Substitutions in a minibinder against a DUF4157 protein

The target was a DUF4157 domain-containing protein from Bacteriovoracaceae: MKKLSLFLLTVMSLNLFANGPAPAQLRYTEEFILEQVLKLKNWEYRPDVPMPSFHYASKTPLEVFQNAIEEQWGMRPDLITNAFAVKHNMIFILDEAVYYESKGRCMDDSVAHELTHYVQSKYRGWDMNDDSLEWDAIDIQTQFREKFCK

The starting design was a 71-residue minibinder: MRAAFDRSDDLQAVKFLFRRARKTAARYPPDSELGQFAQAILAMSLREFDRAYQEGGFDPELLDKLLFGPQ

Computed backbone of the complex, before any changes:
């Protein structure tokens, strides 16, 4: 057991370090995804509302995410995950290609999810503590995925 | 909705689930099964939660009550 485990760990460790996680690529622009989110909601685009900034995990220091989300979540997360930081108008996206490939998803549908939170908050001023808003975002994400990720 | 949640990005659900766990821990006694479940989730880091979720380590009935039960 120990000798086999040590050999397997050595081989696996070399492969992990050598291959590091590859970033996912969007199939569509962030602006196109917003357009489709709005179309699915039957809402008009509002050019007077500032676009969020987009922050992909592979290029984002963890501290930037923690500082942006701490007040909203009541904690400092130990990894970057998909989120919309309302106060900072920032979207964070986990961009590991293997994650989306293994789930039968495309990263674009995660962007659609967080853009739904953006328009819920910045277009409509809805209370982001309302749990129904997560179901709305999941519904929009699912419709986007079925239409554009297949 | 449950099927749609199961197919959502697992990491996106973490924020929602932690918010629900806080509400559940506030509503149910800490010696109840659901209260203990909520407290266990709140004690996890995001890495610990992600690992447990991916490994199927959560009782699906308790998870359902946490996600969809009264606030």
């Amino acid at each position: 057991m120990k000798k086999l485990s040590l050999f397997l760990l050595t081989v696996m460790s070399l492969n992990l370090f050598a291959n590091g996680p590859a970033p996912a690529q969007l199939r569509y622009t962030e602006e196109f995804i917003l357009e489709q989110v709005l179309k699915l909601k039957n809402w008009e685009y509002r050019p007077d509302v500032p676009m969020p900034s987009f922050h992909y995990a592979s290029k984002t220091p963890l501290e930037v995410f923690q500082n942006a989300i701490e007040e909203q979540w009541g904690m400092r997360p130990d990894l970057i995950t998909n989120a919309f930081a309302v106060k900072h108008n920032m979207i964070f996206i986990l961009d590991e290609a293997v994650y989306y490939e293994s789930k039968g998803r495309c990263m674009d549908d995660s962007v659609a999810h967080e853009l739904t939170h953006y328009v819920q908050s910045k277009y409509r001023g809805w209370d982001m503590n309302d749990d129904s808003l997560e179901w709305d975002a999941i519904d929009i994400q699912t419709q986007f995925r079925e239409k554009f990720c297949k | 909705m449950r099927a749609a949640f199961d197919r959502s990005d697992d990491l996106q659900a973490v924020k929602f689930l932690f918010r629900r766990a806080r509400k559940t821990a506030a509503r149910y006694p800490p010696d109840s099964e659901l209260g203990q479940f909520a407290q266990a989730i709140l004690a996890m880091s995001l890495r610990e939660f992600d690992r447990a979720y991916q490994e199927g380590g959560f009782d699906p009935e308790l998870l359902d009550k946490l996600l969809f039960g009264p606030q």

All structures and effects on binding described here were predicted by a model rather than measured.

The first variant carried F49K, at a position in the binder's fourth helix with no consistent contact with the target. Predicted binding was greatly improved, and this became the parent sequence. The lysine made no lasting contact either, so the contacts did not readily explain the gain.

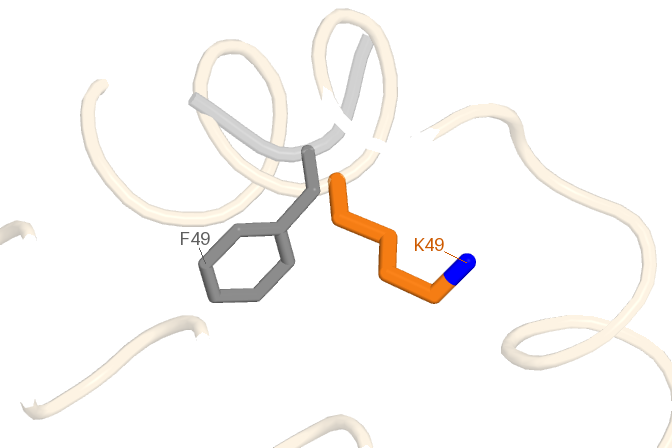
F49K, with the old side chain gray and the new one orange; target residues, blue in close-ups, are too distant to appear here. Each close-up shows one of several predicted models, with close polar atoms joined by dashes; the text goes by what most predictions agree on, which may be fewer bonds.

F5Y/L11M changed a first-helix residue that lay against the target's W135 and a second-helix residue that touched its L94 and Y99. The variant ranked far lower. Y5 still met W135, while M11 traded the leucine's packing for contact with target T81 and a backbone hydrogen bond to Y99. The lost hydrophobic packing may have mattered, although neither substitution was tested alone.

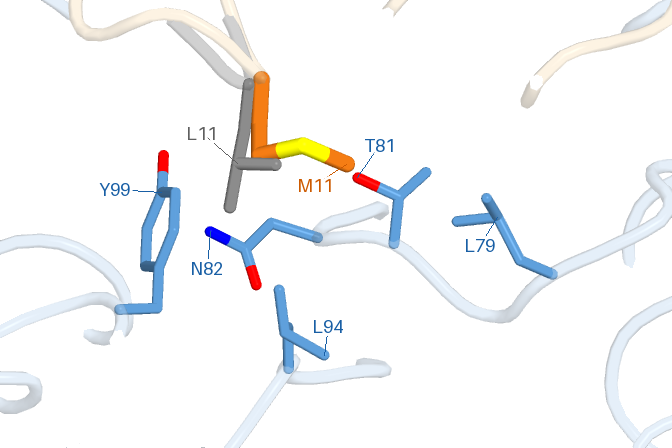
L11M, with target T81, L94 and Y99.

In A4F/F16M, the first-helix alanine had touched target W135, and the second-helix phenylalanine had rested against target D131, E134 and W135. By the model, this variant was much less likely to bind. F4 met target I138 instead, and M16 lost D131. Either added bulk at position 4 or the missing ring at 16 could have spoiled the fit.

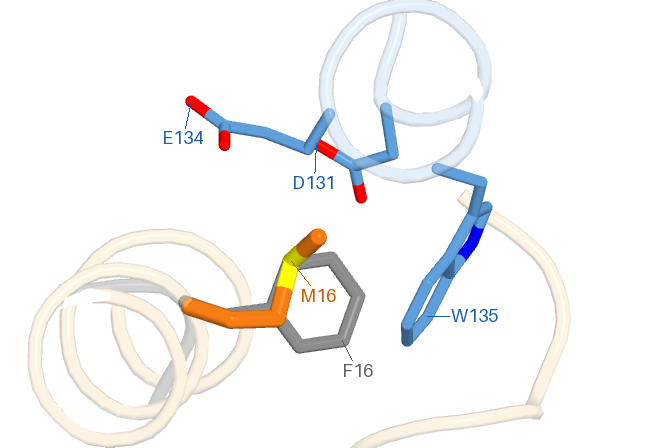
F16M, with target D131, E134 and W135.

R19L replaced a second-helix arginine that formed a salt bridge with target D131 and a hydrogen bond to the backbone of target M128. Predicted binding was reduced. Leucine only grazed the target's W73, and its inability to make either polar interaction was the likely cause.

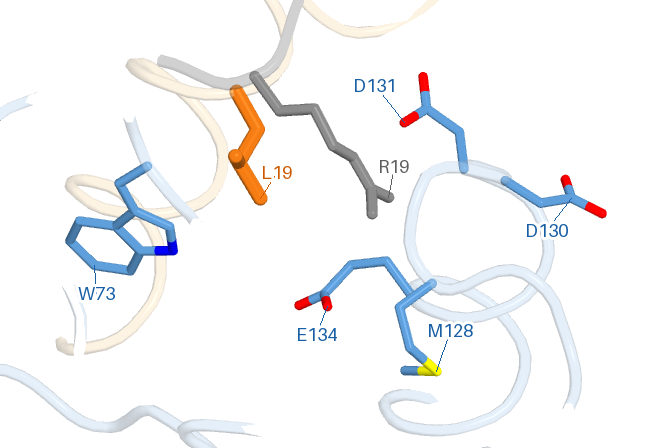
R19L, with target W73, M128 and D131.

D9E lengthened a binder loop residue that paired with the target's R105, hydrogen-bonded to its Q141 and sat near its acidic D109. The variant ranked far lower. Glutamate touched target Y99 and R105 and bonded to S110, but lost the salt bridge while staying close to D109. Binder Q12 also lost its bonds to target H113 and E114. The same charge on a longer side chain apparently fitted this polar network poorly.

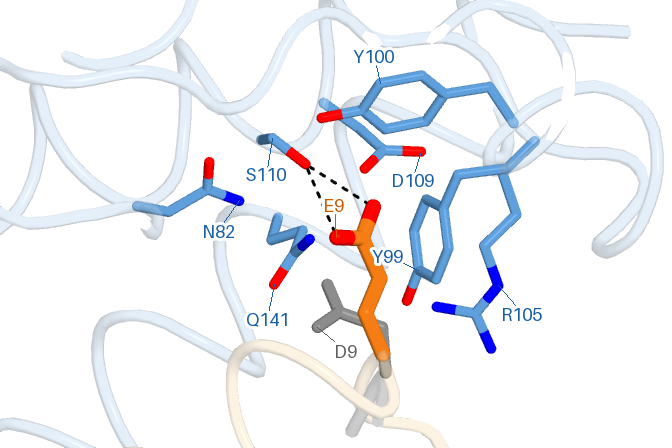
D9E, with target Y99, R105, D109, S110 and Q141.

D9I/R19Y changed both the aspartate paired with target R105 and the arginine paired with target D131. Predicted binding was reduced. The binder shifted on the target, where I9 met I138 and Y19 met W73 and E134. These contacts probably did not make up for the lost salt bridges.

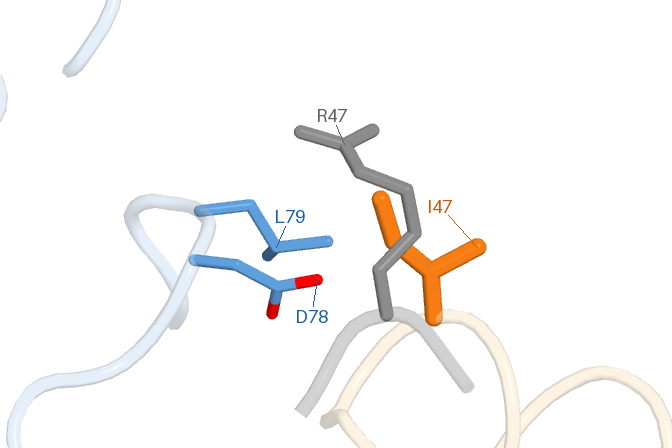

R47I, with target D78 and L79.F5M/R47I, tested just before D9I/R19Y on the same parent sequence, replaced the ring on target W135 and a fourth-helix arginine that touched target L79 and held target D78 through hydrogen bonds and a salt bridge. It ranked far lower. M5 still touched W135, and I47 lay against D78 and L79 without any of the polar bonds. Their loss may have contributed, but so may the loss of the ring.



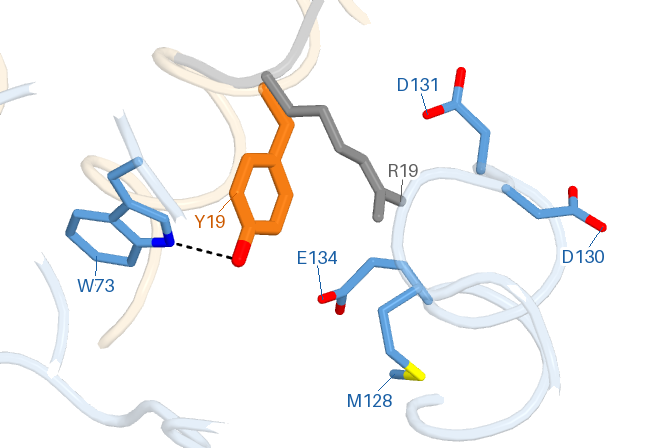
R19Y from the D9I/R19Y variant, with target W73, D131 and E134.

F18H altered a second-helix ring that rested on target W73 and M75. The variant was more likely to bind, by the model, and became the parent sequence. Histidine kept the M75 contact and hydrogen-bonded to the backbone of W73. A ring that could both pack and bond seemed to suit this spot.

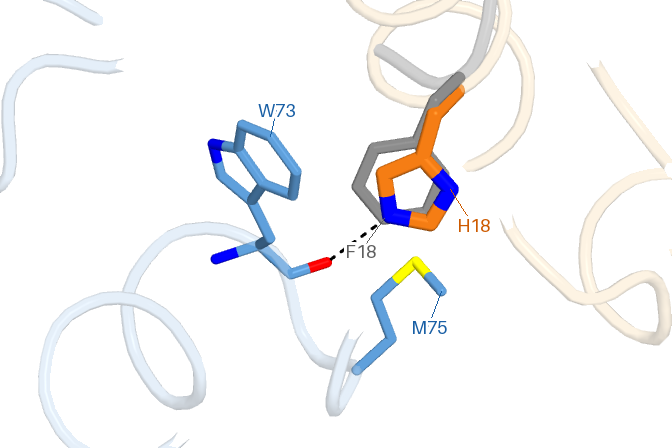
F18H, with target W73 and M75.

L46E/R47Q changed fourth-helix neighbours whose backbones bonded to target D78. The leucine also touched target L79 and T81, and the arginine paired with D78's charge. Predicted binding was sharply reduced. Both backbone bonds survived, but the pair removed a positive charge and added a negative one beside D78, which was plausibly unfavorable.

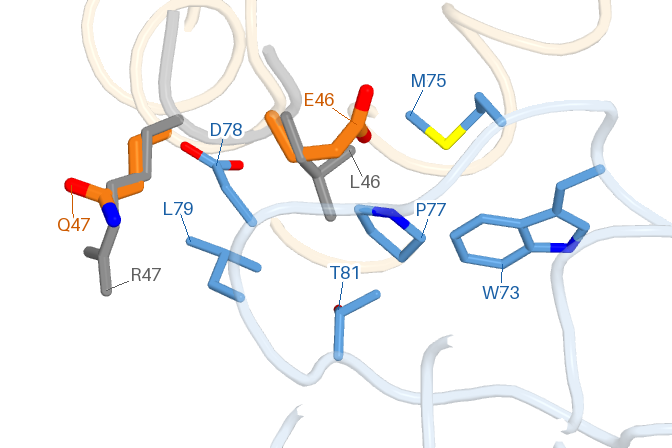
L46E/R47Q, with target M75, P77, D78 and L79.

R47S changed only the arginine that lay against target D78 and L79. Predicted binding was essentially unchanged, and the parent sequence was retained. Serine kept the backbone bond and made its own hydrogen bond to D78, suggesting that the salt bridge was dispensable.

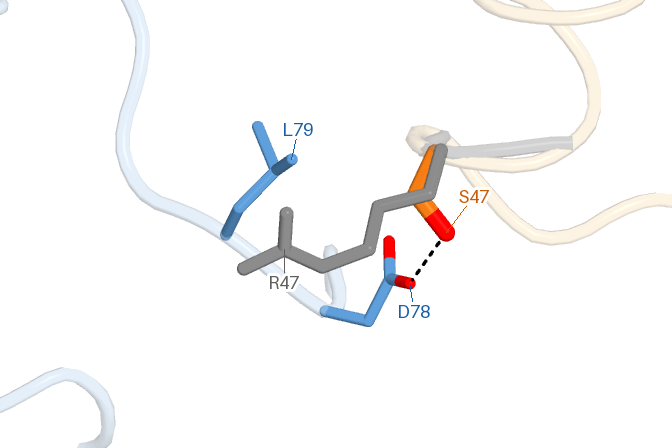
R47S, with target D78 and L79.

D10L/L46M replaced a second-helix aspartate paired with target K103, along with the leucine on target L79 and T81. The model found this variant much less likely to bind. L10 moved to target W135 and I138, and M46 to target W73, M75 and P77. Losing the K103 salt bridge was a plausible cause, though not one tested separately.

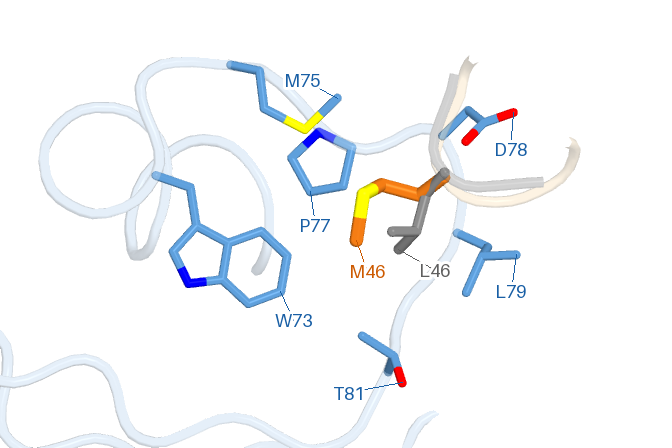
L46M, with target W73, M75, P77 and D78.

L46Q put a neutral polar side chain in place of that same leucine on target L79 and T81. It ranked about level with the parent sequence and was not kept. Glutamine preserved those contacts and the backbone bond to target D78, so the position did not appear to require a hydrophobic residue.

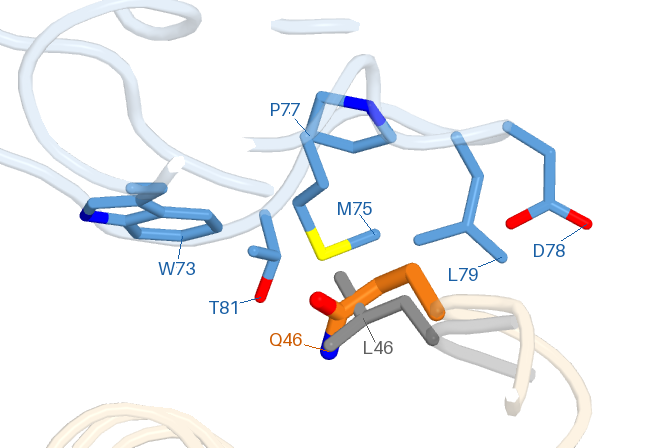
L46Q, with target P77, D78, L79 and T81.

S8M/I41V changed a loop serine touching target I138 and a third-helix isoleucine with no regular target contact. The ranking hardly moved, and the parent sequence stayed. M8 reached target E134 and W135 as well as I138, but the broader packing brought no net benefit in this pairing.

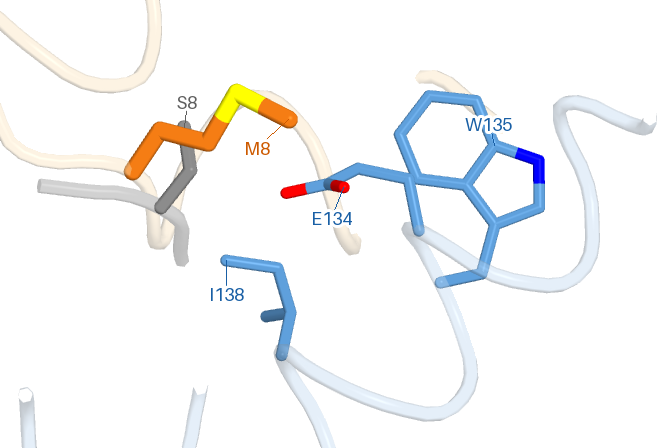
S8M from S8M/I41V, with target E134, W135 and I138.

M1D/S8M changed the serine on target I138 again, together with the binder's N-terminal methionine, which lay on target W135. Predicted binding was improved, and both substitutions entered the parent sequence. D1 only brushed W135, while M8 again spread over target E134, W135 and I138. Binder A4 and R7 also gained contact with I138. The different outcome could have reflected a benefit from M1D or a cost from I41V, since S8M was never tested alone.

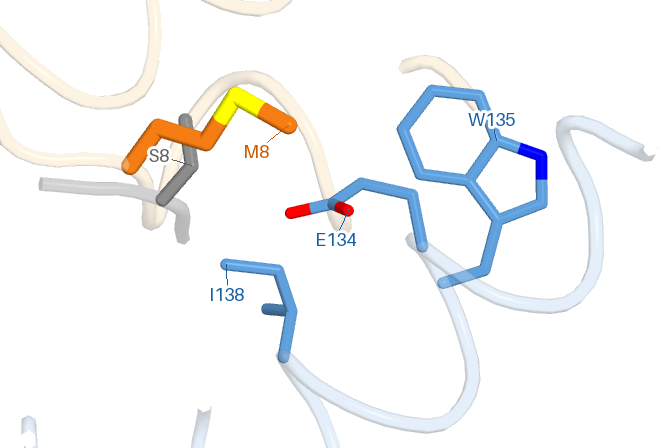
S8M from M1D/S8M, with target E134, W135 and I138.

F16N exchanged the ring lying on target D131 and W135 for a small amide. The variant ranked lower. Asparagine found no stable partner, and binder F5 lost its hold on W135, suggesting that this patch favored a large nonpolar side chain.

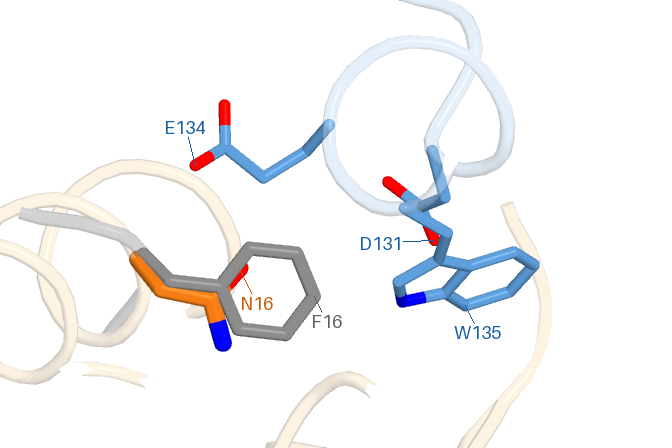
F16N, with target D131, E134 and W135.

L46I reshaped the leucine that now touched target L79 and bonded through its backbone to target D78. Predicted binding stayed about the same, and the substitution was dropped. Isoleucine kept both interactions and added target M75 and P77, contacts that apparently counted for little.

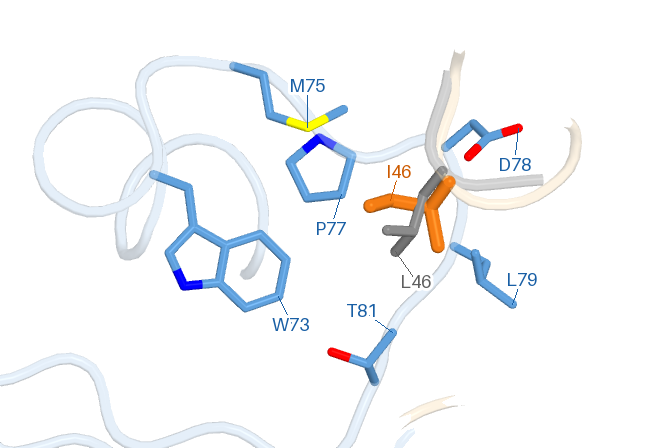
L46I, with target M75, P77, D78 and L79.

F16V/R47Y replaced the ring on target D131 and W135 and the arginine on target D78 and L79. This variant was less likely to bind, by the model. V16 touched only target E134, while Y47 kept L79 and the backbone bond to D78. The lost ring was a reasonable suspect given F16N, though tyrosine may have contributed.

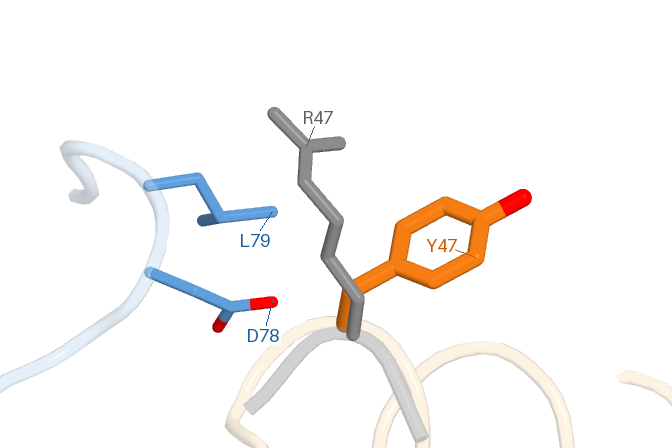
R47Y, with target D78 and L79.

The best design overall carried M1D/S8M/F18H/F49K. It ranked far higher than the starting design, and its interface was predicted with confidence. Its sequence was: DRAAFDRMDDLQAVKFLHRRARKTAARYPPDSELGQFAQAILAMSLREKDRAYQEGGFDPELLDKLLFGPQ

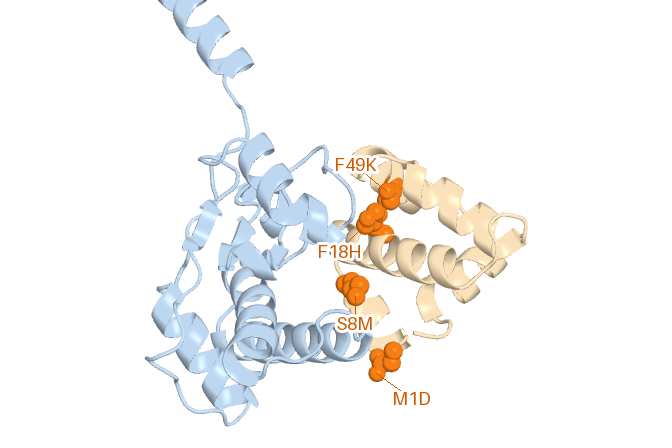
The final complex, with the target pale blue, the binder pale orange and the substituted side chains as orange spheres.

The predictions favored a binder that covered the target's W135 and I138 with nonpolar side chains, here A4, F5, M8 and F16, and met the nearby charges with opposite ones. Binder D9 and D10 paired with target R105 and K103, K15 with target E114, and R19, R20 and K23 with target D131. Binder Q12 supplied further hydrogen bonds, and histidine was preferred to phenylalanine at position 18, beside the backbone of target W73. Lysine was strongly preferred to phenylalanine at 49, for reasons the contacts left unclear.

Binder positions 46 and 47 held target D78 through their backbones and tolerated glutamine or isoleucine at 46 and serine at 47. The clearest changes to avoid, by the model, were lengthening D9, swapping R19 for leucine and replacing F16 with a small polar residue. Removing the charge of D10 or placing an acid at 46 also looked unfavorable, although that evidence came only from paired substitutions.